# Fitting a minibinder to the helical face of a Flavobacteriaceae response regulator

This site mixes oily and charged chemistry. Phenylalanine, leucine and isoleucine side chains lie on neighbouring helices among lysines and glutamates, so a binder has to cover the hydrophobic surface while accommodating the charges around it. The target is a response regulator from Flavobacteriaceae, possibly a single domain of it, and the starting design is a 79-residue minibinder that meets the site with a β-sheet.

Target sequence: MGKIAIIDDNLFFRKITFHLLKKTGVTEDNILMFENGKEAFEYIIKNIKNKNLLPELILLDLNMPIVTGWKFLSLFRIVNEKHNYNPQIYILTSSVDHKDISRAKSIHEVNGYLIKPIKTNDLNDLLKKSELKINVPE

Starting binder: MSESDVEEERFEELDEDGFPSVRVVIKGPKFKVVLYYYPKKDSAEVFIIRDGKLDILEIEAKSVDEAVKKAYEYIKENQ

The two are predicted to dock like this:
């Protein structure tokens, strides 16, 4: 059963993404919501040896206090070096800065860059690419 | 736990505001550190990964060497 993580300090966008995931057929039990990068990171390191608890898809905001999306990715790479854990990571952010987009393209762990708010069609497409076992309307 | 098993790498970067910064990655036998030194601010952010936890520090430092030293002192004092 594939899990999906939403990592975003903004309650409004976190709730929108959660709602859209449910509309695409993802059950609530498979949605992990984190309001900051520290919580998300600690969940991953606590569960790094139990893949059925880890998210297969991560929707990651960049603009978070203290542990930014960029710092989350740096910390993730360090802790994951010797583990066979390869989630799909999509940046989902309000930033349209071409420096952020170019930086994201240079990071091997990042599978895409999406602008908030996410649209239902974009979400359906990335769920299919992530090969998650969910009920996705065709 | 041997200090000789500690590896350190330093990377010159730009911070999110475009100012110079230094990212330091330290890998010890039972801990990992990612440290960001900001010379314009005389400060560092220190992320310590140990025992399934992430400790986050903001420290004053006038050099990357001072920041690294303070990170090691914290780790030693909070074993």
């Amino acid at each position: 059963m594939g899990k999906i993580a939403i990592i975003d300090d903004n309650l409004f966008f976190r709730k929108i993404t959660f709602h859209l995931l449910k509309k695409t057929g993802v059950t609530e039990d498979n949605i992990l919501m984190f309001e900051n990068g520290k919580e998300a990171f600690e969940y991953i390191i606590k569960n790094i040896k139990n893949k059925n608890l880890l998210p297969e898809l991560i929707l990651l905001d960049l603009n978070m206090p203290i542990v930014t999306g960029w710092k989350f990715l740096s910390l993730f790479r360090i802790v994951n070096e010797k583990h066979n854990y390869n989630p799909q990571i999509y940046i989902l952010t309000s930033s349209v800065d071409h420096k952020d987009i170019s930086r994201a393209k240079s990071i091997h762990e990042v599978n895409g860059y999406l602008i908030k708010p996410i649209k239902t069609n974009d979400l359906n497409d990335l769920l299919k690419k992530s090969e998650l076992k969910i009920n996705v309307p065709e | 736990m041997s200090e000789s098993d500690v590896e350190e790498e330093r990377f010159e970067e730009l911070d999110e505001d475009g100012f110079p910064s230094v990212r330091v990655v330290i890998k010890g036998p039972k801990f990992k550190v990612v440290l960001y030194y900001y010379p314009k601010k005389d400060s560092a952010e220190v992320f310590i990964i140990r025992d399934g936890k992430l400790d986050i520090l903001e420290i004053e430092a006038k050099s990357v060497d001072e920041a690294v030293k303070k990170a090691y002192e914290y780790i030693k004092e909070n074993q």

The effect of each mutation is inferred from a predicted complex, so structures and outcomes alike are computed rather than measured. Each mutant is built on and compared with the baseline, the best design up to that point.

## V34L

V34L, in the binder's third strand, is predicted to be tolerated, with little change from the baseline. Valine packs against target L75, and the longer leucine also reaches target S74 and I78. Binder I49 and L54 gain contact with target L75 as well. The position appears to have room for another carbon, but the wider contact brings no clear benefit, and valine stays.

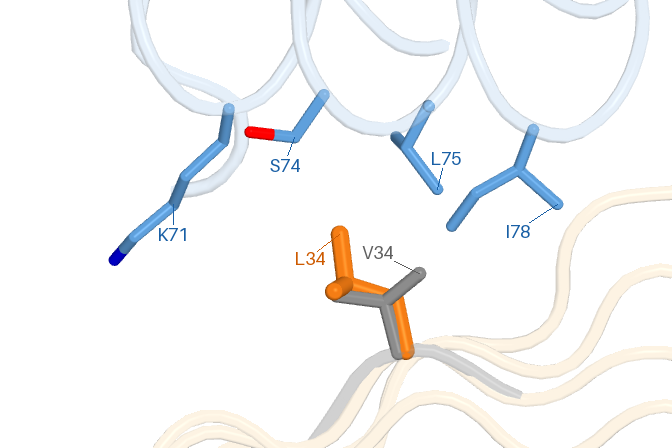
Close-up of V34L near target K71, S74, L75 and I78, with the old side chain in gray, the new one in orange and target residues in blue. Each close-up shows one of several predicted models, with close polar atoms joined by dashes; the discussion ignores those that don't recur across predictions.

## I49V

I49V, in the fourth strand, is expected to hurt badly. Isoleucine rests against target F41. Valine keeps that contact and adds target V79, while binder L54 picks up target L75, so the contacts alone do not explain the loss. Removing a carbon may loosen the fit against the aromatic ring. The baseline keeps I49.

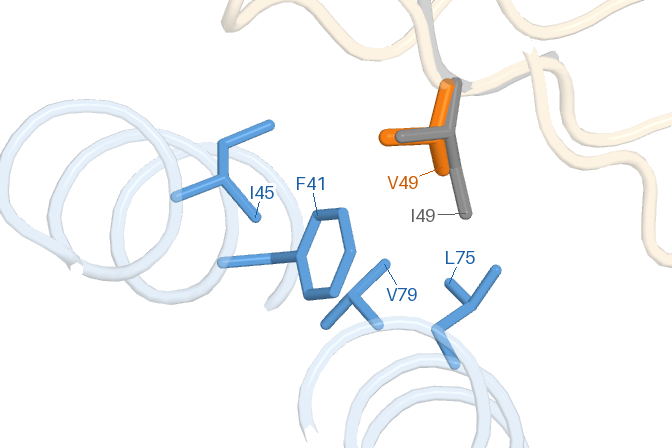
Close-up of I49V with target F41, I45, L75 and V79.

## L54W

L54W, in the fifth strand, is predicted to be severely damaging. Leucine lies against target K38, F41 and E42, and makes backbone hydrogen bonds with K38 and E42. With tryptophan, the binder can no longer be placed reliably on the target. A plausible reading is that the rigid indole cannot fit where leucine does. Leucine is retained.

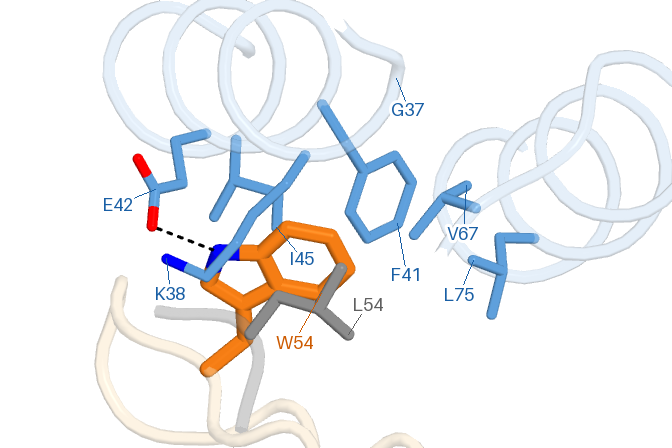
Close-up of L54W among target residues including K38, F41, E42 and L75.

## E45Y

For E45Y, in the fourth strand, the predicted damage is large. The binder's glutamate forms a salt bridge with target K71, whereas the neutral tyrosine finds no lasting partner on the target. Binder E16 pairs with K71 instead, evidently without making up the difference. This suggests that the location of the countercharge matters, and E45 stays.

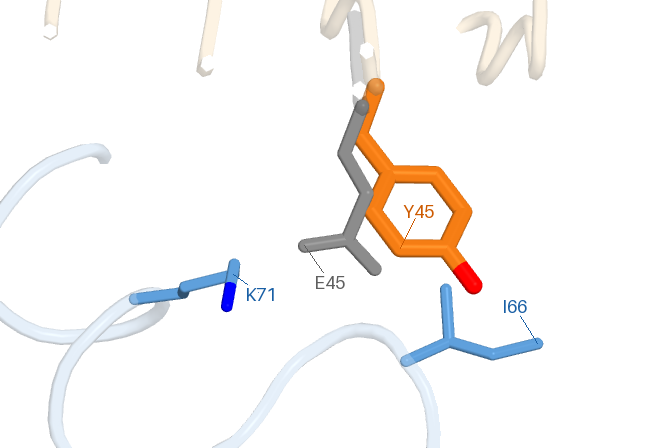
Close-up of E45Y with target I66 and K71.

## K27R

K27R, in the second strand, is predicted to be advantageous. Both lysine and arginine form a salt bridge with target E81, and in the mutant, binder K32 gains a hydrogen bond to the backbone of target I78. Arginine's longer reach and flat guanidinium group may meet the carboxylate more comfortably and let this edge of the sheet settle. The mutant becomes the baseline.

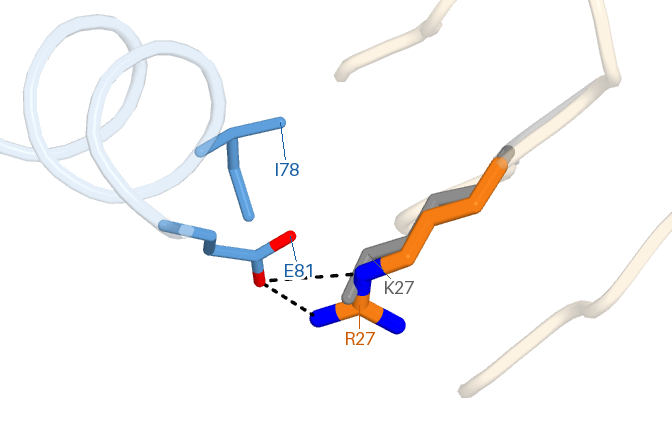
Close-up of K27R with target I78 and E81.

## K53N

K53N, in the fifth strand, is predicted to make little difference. Lysine only grazes target E42 and I45, and asparagine is similarly peripheral, brushing those two and target K46. Although an acidic residue is nearby, the positive charge seems to contribute little. The mutation is not carried forward.

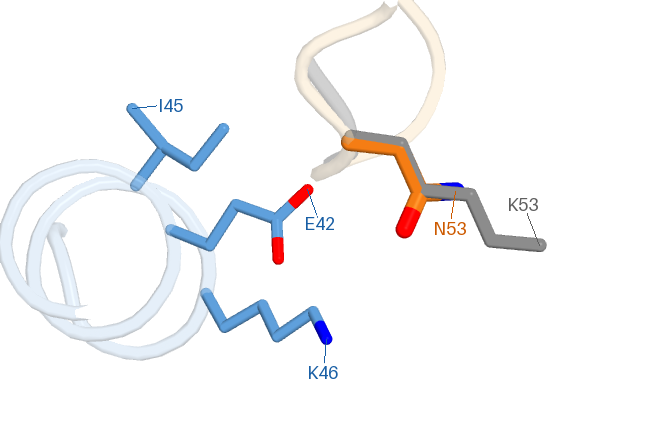
Close-up of K53N with target E42, I45 and K46.

## L54N

L54N is expected to hurt greatly. Leucine's packing and backbone hydrogen bonds along the target helix bearing K38, F41 and E42 give way to a complex with no dependable arrangement. Asparagine is close to leucine in size but polar, a poor partner for target F41. Together with the tryptophan result, this suggests that the fifth strand needs both hydrophobic character and a suitable shape here. L54 stays.

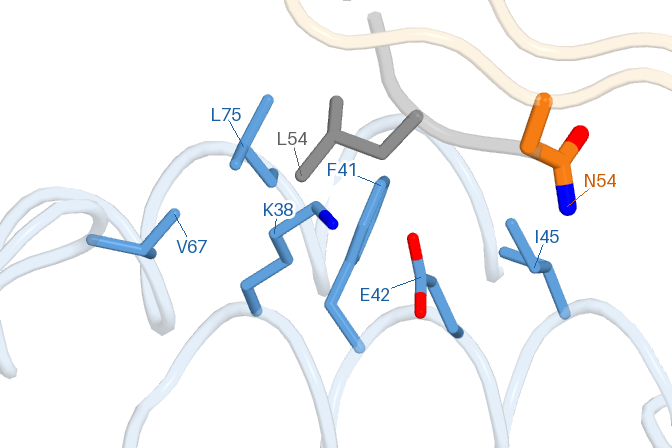
Close-up of L54N among target residues including K38, F41, E42 and L75.

## E16Y

E16Y, in a binder loop, is predicted to be highly damaging. In the current baseline, glutamate hydrogen-bonds to target T68 and lies against T68 and W70. Tyrosine makes only glancing contact with target W70 and R103. The ring apparently cannot replace the carboxylate's polar anchor, even with a target aromatic close by, and the mutation is dropped.

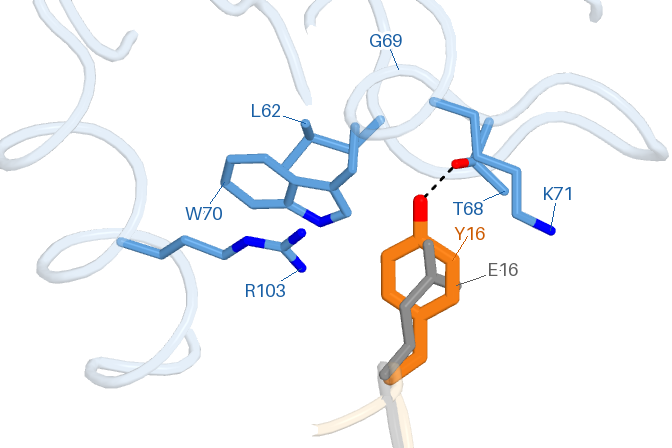
Close-up of E16Y with nearby target residues including T68, W70, K71 and R103.

## S2N

S2N, in the loop at the binder's N-terminus, is expected neither to help nor to hurt appreciably. Serine and asparagine both lack consistent contact with the target, so an exchange of small polar groups has little to act on. The baseline is unchanged.

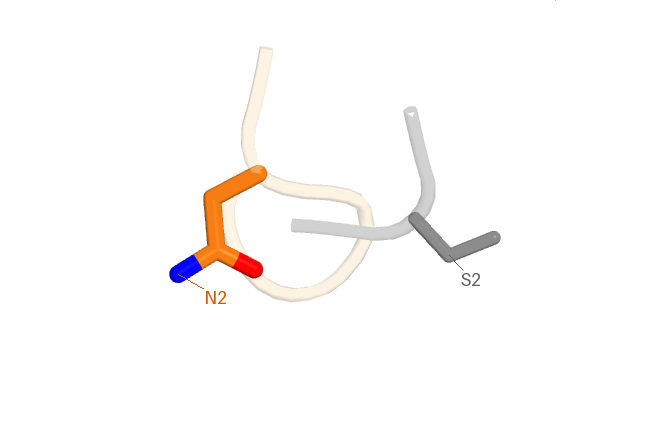
Close-up of S2N, with the old binder laid onto the new pose and no target residue near enough to draw.

## K32I

K32I, in the third strand, is predicted to be tolerated without a clear gain. Lysine packs against target I78 and hydrogen-bonds to its backbone. Isoleucine cannot donate that bond from its side chain, and it packs against target V79 instead. Binder R27 takes over the hydrogen bond to the I78 backbone, which may explain why the exchange costs so little. Lysine remains.

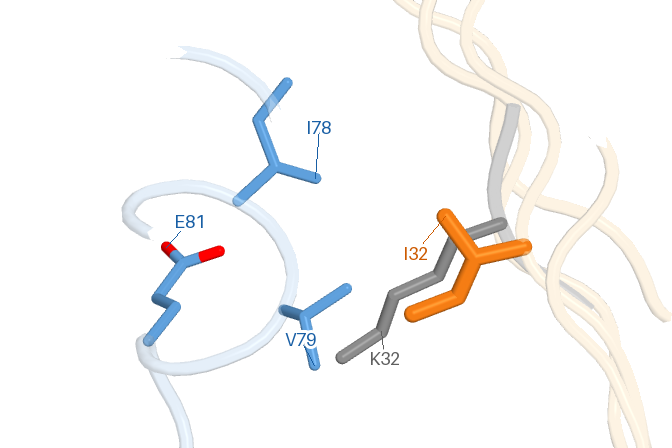
Close-up of K32I with target I78, V79 and E81.

## I49W

With I49W, the predicted harm is severe. Isoleucine's contact with target F41 is part of a well-defined complex, but the tryptophan mutant has no trustworthy placement. The indole is probably too bulky for this part of the fourth strand. Since the smaller valine also fares poorly, the position seems to call for a close fit, and isoleucine is kept.

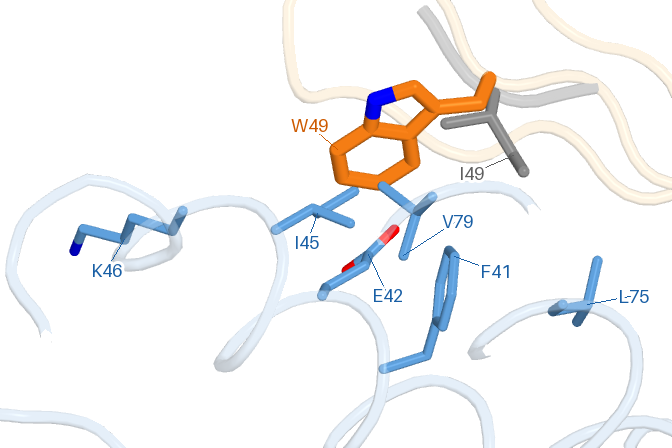
Close-up of I49W, with the mutant laid onto the earlier design's pose near target residues including F41, I45, L75 and V79.

## E16L

E16L is expected to hurt substantially. Leucine packs against target W70 and R103, but the loop loses glutamate's hydrogen bond to target T68. Binder Y38 also loses its hydrogen bond to target K71. Both replacements tried here remove the carboxylate, which suggests that its charge or hydrogen bonding is worth more than hydrophobic contact with W70. Glutamate stays.

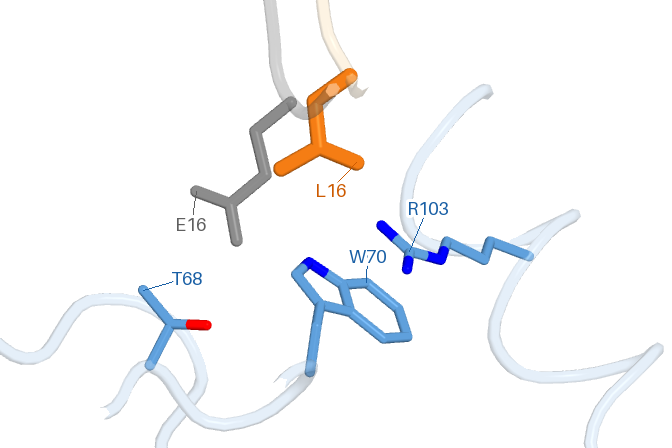
Close-up of E16L with target T68, W70 and R103.

## Y36E

Y36E, in the third strand, is predicted to be damaging. Tyrosine lies against target K71 and hydrogen-bonds to target S74. Glutamate might seem a natural partner for the lysine, yet it holds no stable contact with the target. Binder E16 also loses its hydrogen bond to target T68 and its packing against W70, and binder Y38 loses its bond to K71. The ring may help seat this whole region, and the mutant is set aside.

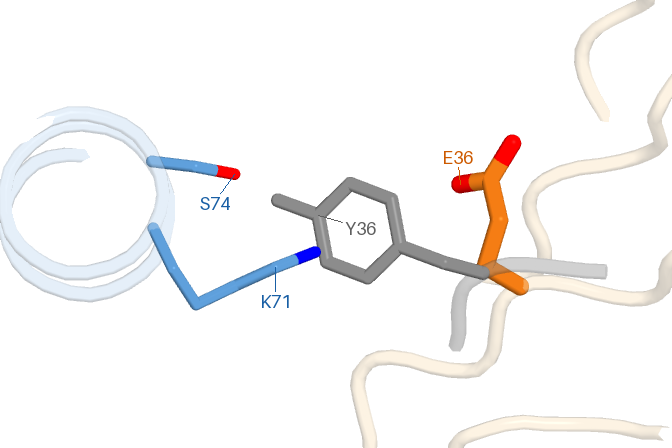
Close-up of Y36E with target K71 and S74.

## R27Q

R27Q is expected to hurt. Neutral glutamine gives up the second strand's salt bridge to target E81 and finds no regular contact in its place. Binder K32 loses its hydrogen bond to the target I78 backbone, and binder E16 loses its bond to target T68 and its contact with W70. New packing of binder R23 against target I78 does not compensate. A positive charge seems important opposite E81, so arginine remains.

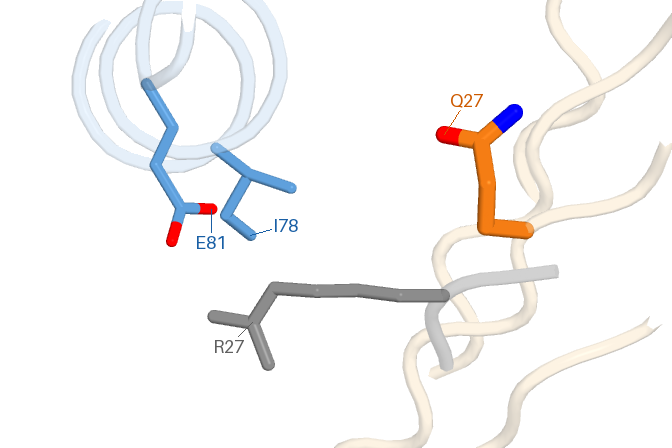
Close-up of R27Q with target I78 and E81.

## R23I

R23I, also in the second strand, is predicted to do major damage. Arginine just skims target S74 and isoleucine makes no persistent contact, so the direct contacts explain little. However, binder K32 loses both its packing and its backbone hydrogen bond at target I78. R23 may therefore act indirectly, through charge balance or the positioning of the sheet. It is retained.

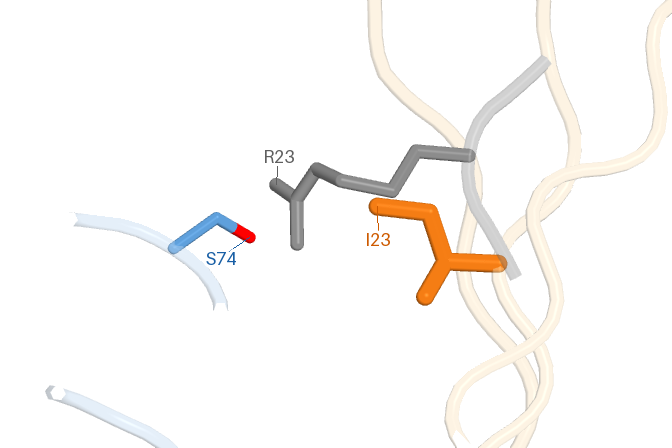
Close-up of R23I with target S74.

## Y36W

Y36W is expected to help. Tyrosine's packing against target K71 and hydrogen bond to target S74 are replaced by tryptophan packing against both residues. The gain comes despite the loss of binder Y38's hydrogen bond to K71. The broader ring may cover the lysine's hydrocarbon stem and the adjacent helix surface more fully. Read alongside the glutamate mutant, this points to aromatic surface as the useful feature here. The mutant becomes the baseline.

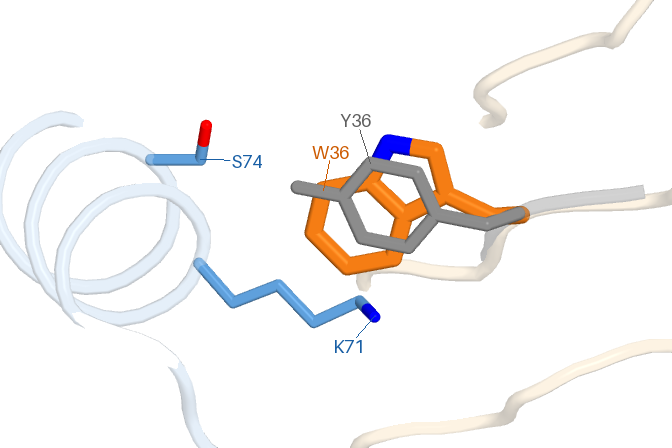
Close-up of Y36W with target K71 and S74.

## K76R

K76R, in the binder's helix, is predicted to be essentially neutral. Neither side chain engages the target consistently, and the positive charge is conserved. The same exchange that helps at binder position 27 has no target partner here, and it is not adopted.

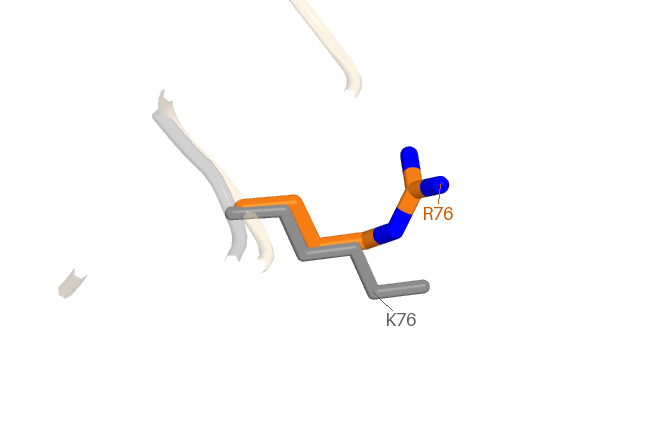
Close-up of K76R, with no target residue close enough to be shown.

## The resulting design

The best design is K27R+Y36W. It is predicted to be strongly advantageous relative to the start, and its interface is modelled with confidence.

Final binder: MSESDVEEERFEELDEDGFPSVRVVIRGPKFKVVLWYYPKKDSAEVFIIRDGKLDILEIEAKSVDEAVKKAYEYIKENQ

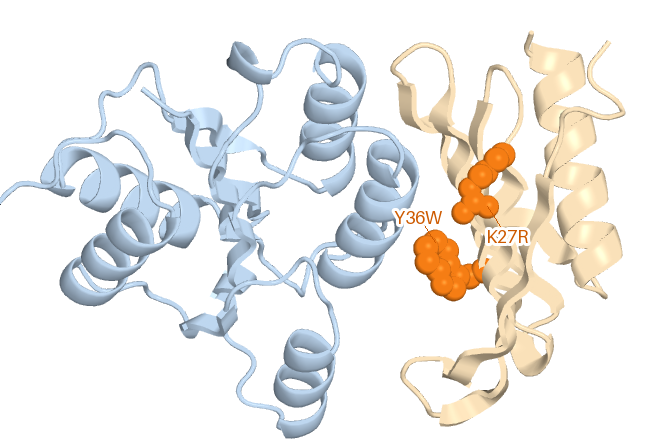
The whole final complex, with the target in pale blue, the binder in pale orange and the side chains that differ from the start as orange spheres.

## What the predictions favor at this site

The predictions favor a sheet that lays well-fitted hydrophobic side chains across the target helices. Binder I49 and L54 cover target F41, with L54 also making backbone hydrogen bonds to target K38 and E42. Isoleucine and leucine, respectively, are preferred over every replacement tried at these positions. Binder V34 meets target L75 and I78 and can also be leucine. Binder V25, F47 and I56 complete the packing, though they are untested.

Around target K71, the favored combination is a broad aromatic at binder position 36, with tryptophan the best tried, and a carboxylate at position 45. Opposite target E81, position 27 favors a positive charge, arginine more than lysine. Binder K32 also pairs with E81 in the final model, although isoleucine is tolerated there in an earlier baseline. Binder E16 and R23 are worth keeping: neither is among the final model's main contacts, but replacing either is predicted to be very costly.

The changes to avoid are tryptophan at binder positions 49 and 54, valine at 49, a polar side chain at 54, an acid at 36, and loss of the charges at 16, 23, 27 and 45. Positions 2, 53 and 76 appear permissive for the polar exchanges tried. Additional contacts alone do not reliably improve the prediction, which seems to depend more on matching shape and charge at each position.